# Reshaping a minibinder against a Shroom3-like protein

The target was a Shroom3-like protein from Lophotrochozoa, possibly a single domain of it. Its site combined hydrophobic strand surfaces with loops rich in arginine.

Target sequence: MTEGSRRLEVRALEVVLKGGSPWGFSLKGGAEIRSALTVSKVEPDGKANGLLEAGDILLSINDVHCRSRAEAIQLVKSAFNTLTLTVWR

Starting minibinder, 88 residues: SNTLVFDEENLKLLKGLPDEELNYLAEILVTIYKRRREKLSKDQKEIIKEFLKEFIKLMKERGKYKEYKKQIKKYKKVIKKIEKEEKQ

The two are predicted to dock like this:
């Protein structure tokens, strides 16, 4: 068995929500407060249930990278029927 | 899809990054540490600890320690927690 270098990998996951708002999740943190932008809550009866998880780190919304909570909120609001998120879990 | 890799070679490249990028990566690592906890290997925890120590060192060298004091306080707590786990 070859011993490799110490490493930590953080892989991205693509999450697709359909059907339009409300999407059923909340965000917290963000670059405005020098923190990671993360999913804070997932509504149990919402469209994100089973697809997003609290603690997911938001990387992009509809292929737009965002670290700002304010920008992310605007990107979510401008989505129509499909919200595609890339997260680090 | 984007994969972040933290290894010994990438740690050496940190000196070239802007403060905001270093802060972002440190916040990612802290979030991962808190979420994965015991699922992280000893080596993975060591990578996190080394990055956070390097972040603090670089902010001091750049005259930015005060600007990131809240984050540094948080990172020091994570470093101490990892060090305790190493002694168990």

The binder paired a short strand with target Leu8 and Val10, laid its second helix across target Ile57 and Trp88, and offered acidic side chains to target Arg6, Arg34 and Arg67. Every structure here was computed, and all binding outcomes were inferred from those models rather than measured. Each design introduced replacements into the parent sequence, meaning the best binder up to that point.

## 1. T3L+L29Y+R35G+E67D

Binder Thr3 and Leu29 grazed the target's paired strand. Binder Arg35 formed salt bridges with target Glu53 and Asp56, as Glu67 did with target Arg34. Predicted binding was greatly reduced.

Leu3 and Tyr29 settled against the strand, but those bridges vanished. Glycine may also have loosened the second helix, though its effect was not isolated.

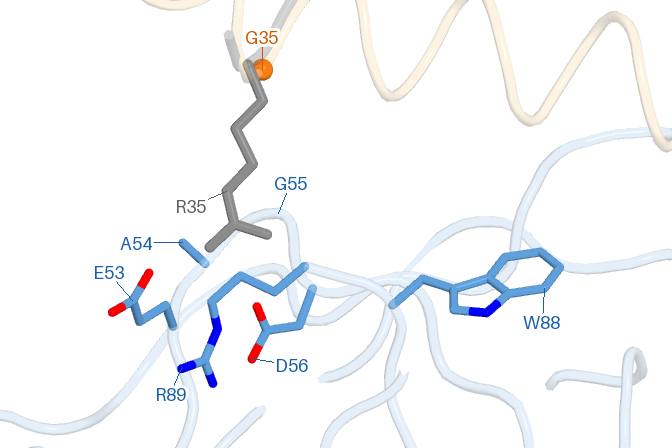
R35G near target Glu53 and Asp56, with the old side chain gray, the new residue orange and target residues blue. The close-ups each come from a single predicted structure, whose polar contacts are dashed; the discussion ignores those that don't recur across predictions.

## 2. L4K+I28V+R35T+Q44Y

Binder Leu4 and Ile28 rested on target Trp88, Arg35 met the target's acidic pair, and Gln44 touched target Leu8. This design sharply reduced predicted binding.

The binder could not be placed reliably. Adding charge and removing hydrophobic bulk beside target Trp88 was one plausible cause.

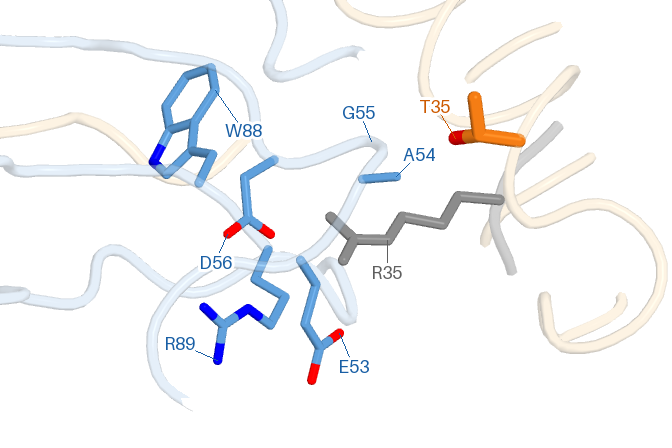
R35T beside target Glu53, Gly55 and Asp56.

## 3. Y24F+R35L+R36L+E67Q

Binder Tyr24 lay against target Arg67 and Trp88, while Arg36 brushed the paired strand and target Arg89. Binder Arg35 and Glu67 supplied salt bridges. A large reduction in predicted binding followed.

No trustworthy arrangement emerged. Removing three charges and a hydroxyl may have cost too many polar interactions together.

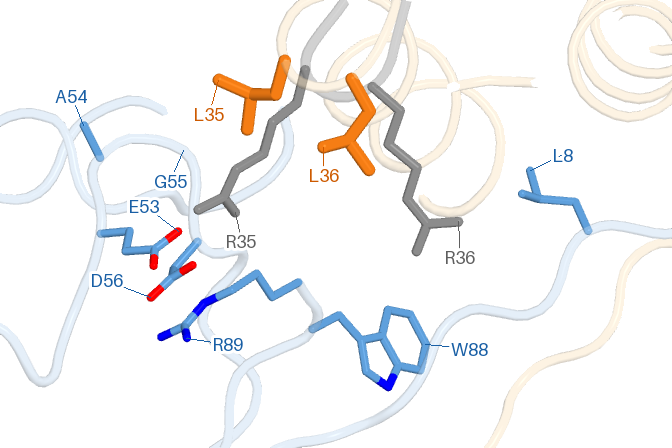
R35L+R36L with target Leu8, Glu53, Asp56 and Arg89.

## 4. V5L+E21R+R36Y+I48K

Binder Val5 and Arg36 made only glancing contacts, Glu21 paired with target Arg67, and Ile48 touched target Leu8. Predicted binding fell steeply.

The model left the binder's position uncertain. Arg21 probably faced repulsion from target Arg67, and Lys48 brought charge to a hydrophobic contact.

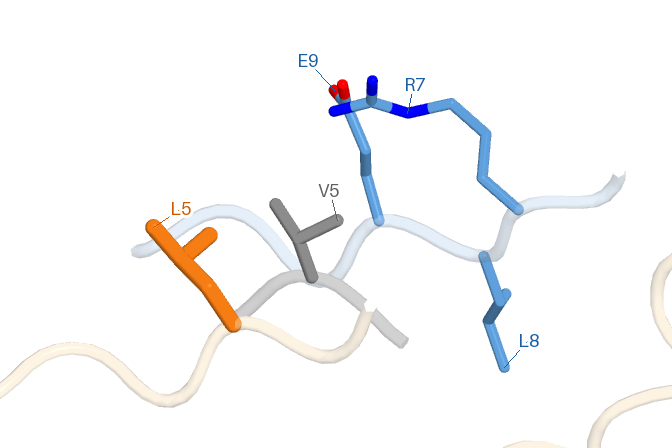
V5L, overlaid on the parent's pose, beside target Arg7, Leu8 and Glu9.

## 5. E21R+Y24Q+R36Q+I47G

Binder Glu21 and Tyr24 both engaged target Arg67, Arg36 skimmed the surface, and Ile47 leaned on target Arg6. The replacements strongly reduced predicted binding.

Without a dependable complex, the cause stayed open. Charge reversal, a lost aromatic ring and glycine within a helix were all candidates.

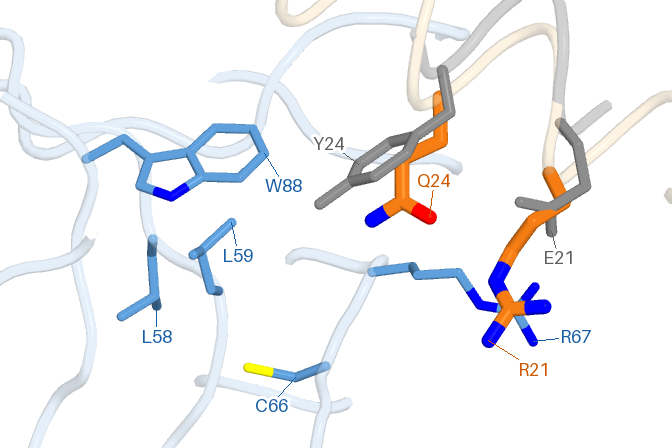
Y24Q+E21R near target Arg67 and Trp88.

## 6. E8L+E27S+R35P

Binder Glu8 bridged to target Arg6, Glu27 lay along target Arg34 to Ala36, and Arg35 held target Glu53 and Asp56. Predicted binding was essentially unchanged, and the parent sequence stayed.

Leu8 and Pro35 made no lasting contacts, but Ser27 hydrogen-bonded to the backbone of target Ala36, and binder Arg36 to that of target Arg89. These gains may have offset the missing salt bridges.

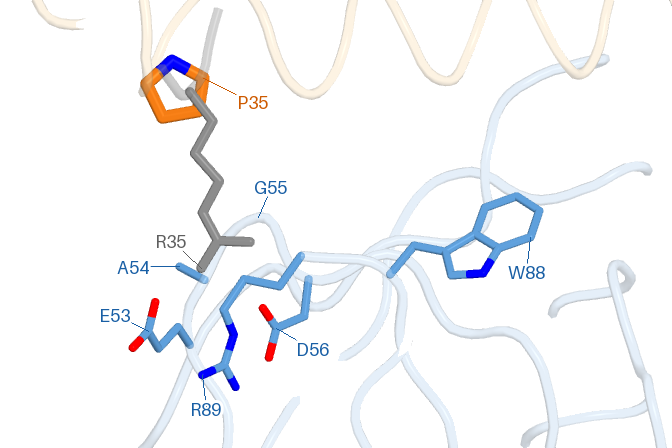
R35P opposite target Glu53, Gly55 and Asp56.

## 7. T3N+E50D+Q71E

Binder Thr3 hardly reached target Glu9 to Arg11, Glu50 paired with target Arg6, and Gln71 touched target Arg34. Predicted binding improved, making this design the parent sequence.

Asn3 hydrogen-bonded to target Glu9 and the backbone of target Ala12. Asp50 only grazed target Arg6, while Glu71 kept its contact and now complemented the arginine's charge. Better anchoring beside the strand probably helped, although the three replacements were not separated.

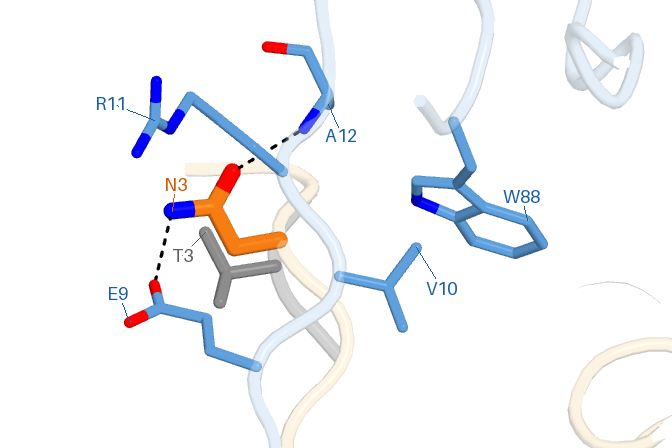
T3N alongside target Glu9, Arg11 and Ala12.

## 8. E8Y+Y24E+I48K

Binder Glu8 engaged target Arg6, Tyr24 spanned target Arg67 and Trp88, and Ile48 met target Leu8. The result was much reduced predicted binding.

Glu24 took over binder Glu21's salt bridge and left target Trp88. Tyr8 kept contact without charge pairing, and Lys48 sat against the target leucine. Poorer hydrophobic matching likely contributed.

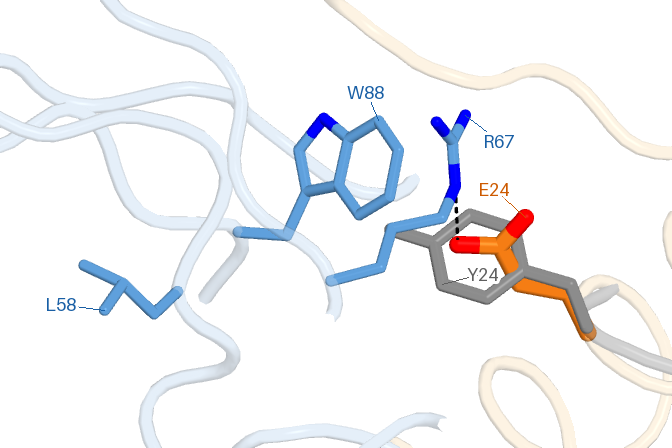
Y24E with target Leu58, Arg67 and Trp88.

## 9. Y24L+E46Q+I47E

Binder Tyr24 covered target Arg67 and Trp88, Glu46 bridged to target Arg6, and Ile47 lay along target Arg6 to Leu8. Predicted binding was reduced.

Leu24 touched target Ala36 and Arg67 but missed Trp88. Glu47 supplied the bridge that Gln46 could not, yet gave up isoleucine's packing. The exchange apparently sacrificed surface fit.

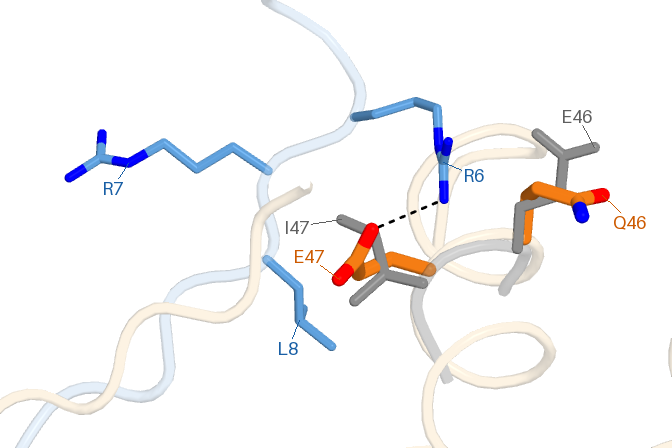
I47E+E46Q beside target Arg6, Arg7 and Leu8.

## 10. N3V+E8K+Y24F

Binder Asn3 hydrogen-bonded to target Glu9 and Ala12, Glu8 paired with target Arg6, and Tyr24 contacted target Arg67 and Trp88. Predicted binding dropped far below the parent's.

Phe24 preserved the ring contacts, whereas Val3 lost the hydrogen bonds and Lys8 disengaged. Those polar losses seemed the likelier explanation.

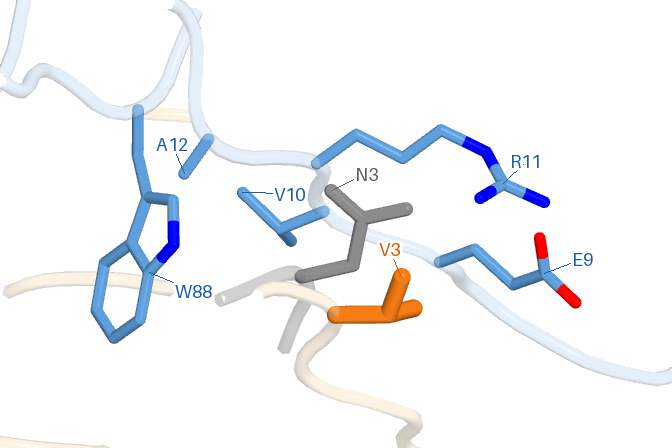
N3V near target Glu9, Arg11 and Ala12.

## 11. V5T+E8D+Q44E

Binder Val5 touched target Arg7 and Glu9, Glu8 held target Arg6, and Gln44 met target Leu8. These replacements left predicted binding about the same and were not kept.

Asp8 retained the bridge and added a hydrogen bond to that arginine's backbone, Thr5 lost target Glu9, and Glu44 maintained contact. Gain and loss may have cancelled.

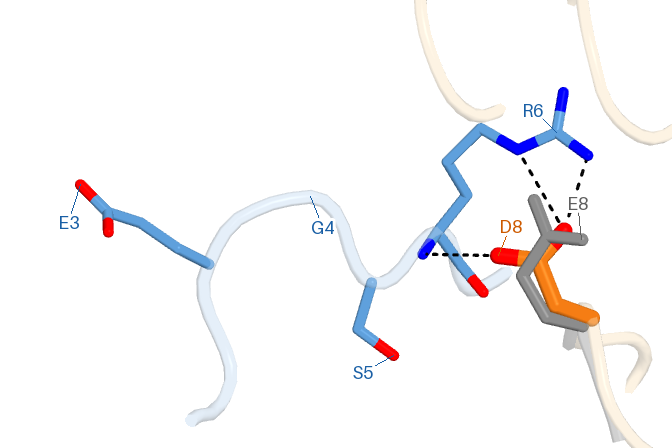
E8D next to target Ser5 and Arg6.

## 12. L17V+E27S+T31V+E46S

Binder Leu17 had no persistent target partner. Glu27 lay on target Arg34 and Ser35, Thr31 touched target Ile57, and Glu46 bridged to target Arg6. Predicted binding improved, and all four replacements entered the parent sequence.

Val31 contacted target Thr38 as well as Ile57. Ser27 hydrogen-bonded to the backbone of target Ala36, and Ser46 to target Arg6, while Val17 remained unengaged. Elsewhere, binder Phe6, Asp7 and Asn23 gained interactions with target Val10, Arg7 and Arg34, respectively. Smaller polar residues and a more hydrophobic position 31 may together have allowed closer seating.

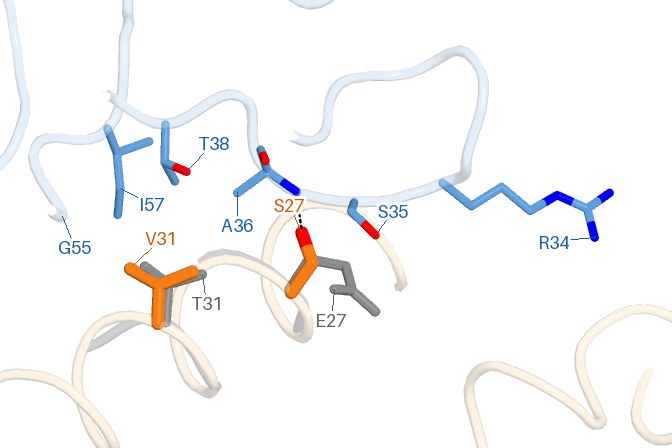
T31V+E27S facing target Ser35, Ala36, Thr38 and Ile57.

## 13. R35Y+S46E+E67D

Binder Arg35 paired with target Glu53 and Asp56, Ser46 hydrogen-bonded to target Arg6, and Glu67 bridged to target Arg34. There was no clear change in predicted binding, so the parent sequence stood.

Tyr35 rested on target Ala54 and Gly55. Salt bridges disappeared at binder positions 35 and 67 but appeared at 46 and 71, perhaps balancing out.

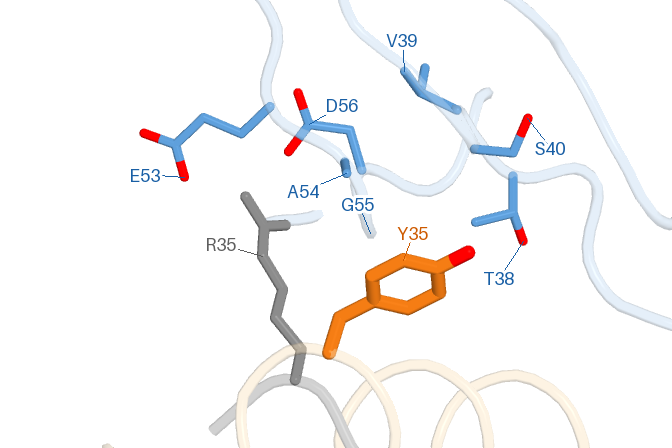
R35Y by target Glu53, Ala54, Gly55 and Asp56.

## 14. N2Y+E21Y+Y24E

Binder Asn2 contacted target Leu59 and Trp88, Glu21 bridged to target Arg67, and Tyr24 lay across target Arg67 and Trp88. This combination reduced predicted binding.

Tyr2 lost the leucine contact and Tyr21 found no stable partner. Glu24 restored a bridge to the arginine, which apparently could not make up for the lost packing.

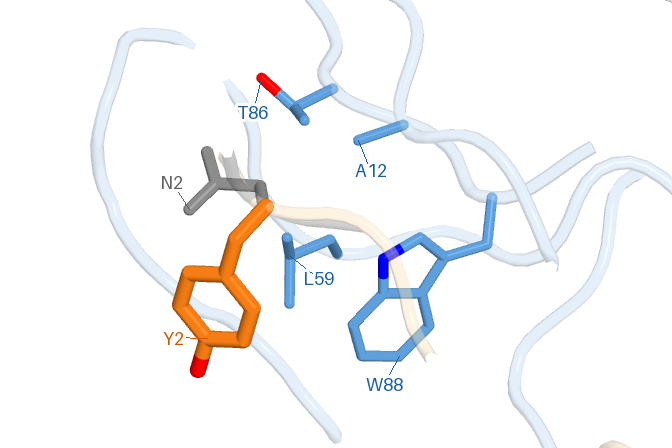
N2Y near target Leu59, Thr86 and Trp88.

## 15. N23E+I32S+E71Q

Binder Asn23 hydrogen-bonded to the backbone of target Arg34, Glu71 touched the same residue, and Ile32 sat against target Val10 and Ile57. Predicted binding declined.

Glu23 and Gln71 both touched the arginine, but the hydrogen bond was gone and Ser32 scarcely reached the target. Serine was probably too small and polar for that hydrophobic patch.

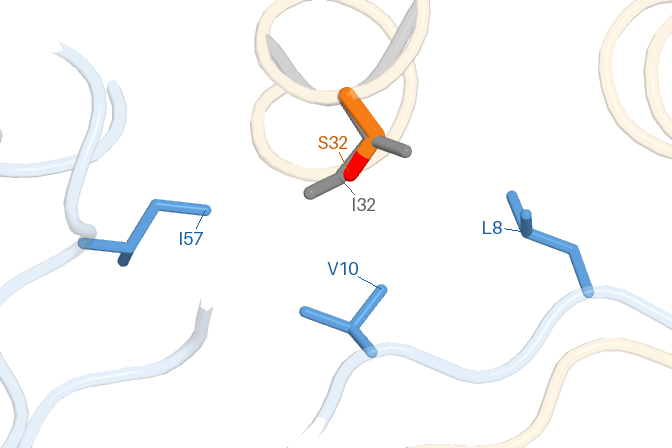
I32S opposite target Leu8, Val10 and Ile57.

## 16. N2Q+R35K+Q44E

Binder Asn2 met target Leu59 and Trp88, Arg35 engaged target Glu53 and Asp56, and Gln44 touched target Leu8. Predicted binding held roughly level, and nothing was carried forward.

Lys35 preserved both bridges, Glu44 kept its contact, and Gln2 retained the hydrogen bond to the tryptophan while losing the leucine. Largely conserved interactions likely explained the tie.

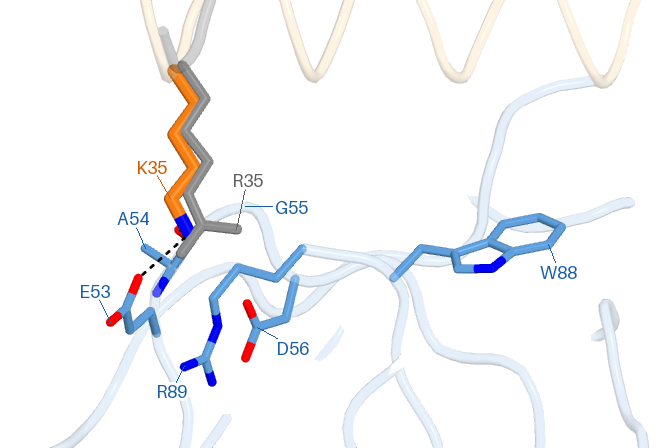
R35K with target Glu53, Asp56 and Arg89.

## 17. R36V+Q44F+D50E

Binder Arg36 hydrogen-bonded to the target backbone at Glu9 and Arg89, and Gln44 touched target Leu8. In this parent sequence, Asp50 bridged to target Arg6. Predicted binding was heavily reduced.

Phe44 reached target Arg7 and Leu8, but Val36 and Glu50 disengaged, and binder Asp7 lost target Arg7. New contacts around target Ser5 suggested a shift that failed to replace those anchors.

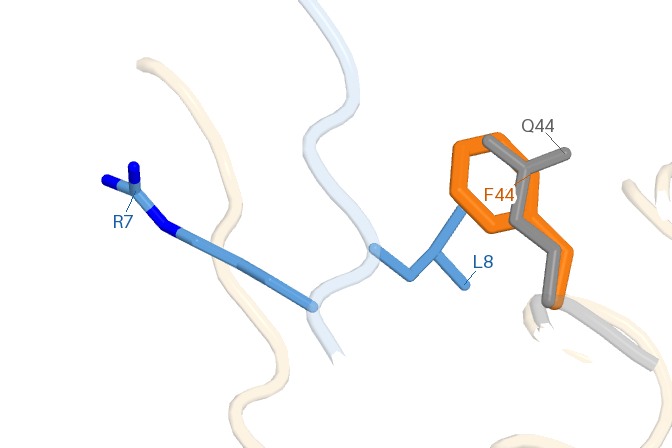
Q44F against target Arg7 and Leu8.

## 18. N3V+S46K+D50E

Binder Asn3 hydrogen-bonded to target Glu9 and Ala12, while Ser46 and Asp50 both held target Arg6. A reduction in predicted binding resulted.

Val3 offered only packing, and neither Lys46 nor Glu50 kept a consistent contact. Lost polar bonds and a positive charge near the target arginine were plausible causes.

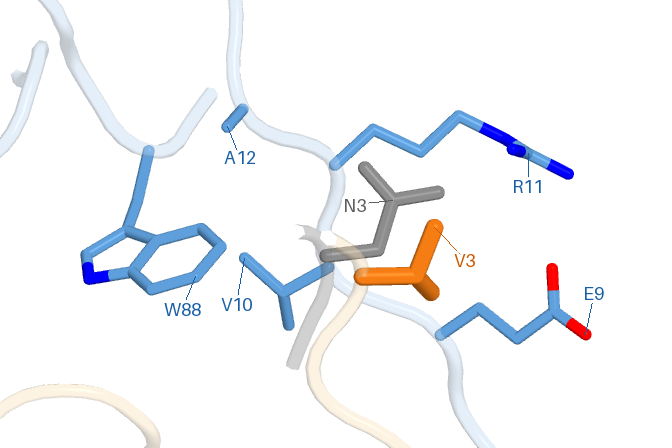
N3V beside target Glu9, Val10, Arg11 and Ala12.

## What the predictions favored

Design 12 was the best overall, carrying T3N+L17V+E27S+T31V+E46S+E50D+Q71E. Its interface was modelled confidently, and its predicted binding was greatly improved over the start.

Final sequence: SNNLVFDEENLKLLKGVPDEELNYLASILVVIYKRRREKLSKDQKSIIKDFLKEFIKLMKERGKYKEYKKEIKKYKKVIKKIEKEEKQ

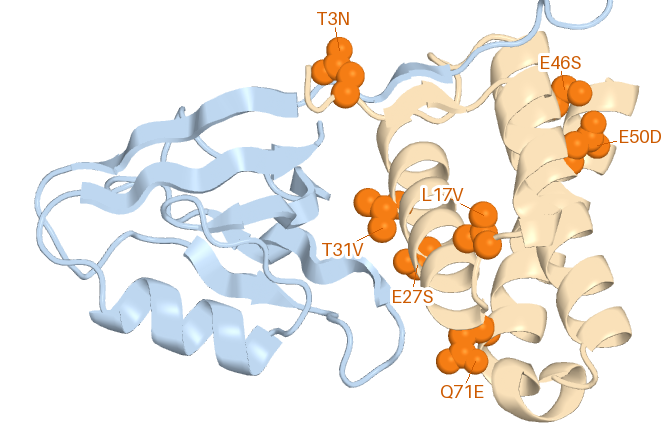
The final complex, with the target pale blue, the binder pale orange and side chains differing from the start as orange spheres.

Because replacements always came in groups, preferences at single positions remained inferences. The predictions favored a hydrophobic center: binder Leu4 and Phe6 pairing with the target strand, Ile28, Val31 and Ile32 covering target Ile57, and Ile48 meeting target Leu8. Binder Tyr24 spanned target Arg67 and Trp88, and every design that replaced it fared worse.

Around that center, they favored hydrogen bonds from binder Asn3, Ser27, Arg36 and Ser46, and acids facing the target's arginines: Glu8 and Asp50 at Arg6, Asp7 at Arg7, Glu21 at Arg67, and Glu67 and Glu71 at Arg34. Binder Arg35 was more negotiable than its salt bridges implied, since designs with proline, tyrosine or lysine there held level, although those with glycine, threonine or leucine fell sharply.

The predictions disfavored combinations that put lysine or serine into the hydrophobic center, placed positive charge opposite target Arg6 or Arg67, or removed the hydrogen bonds of binder Asn3 or Arg36.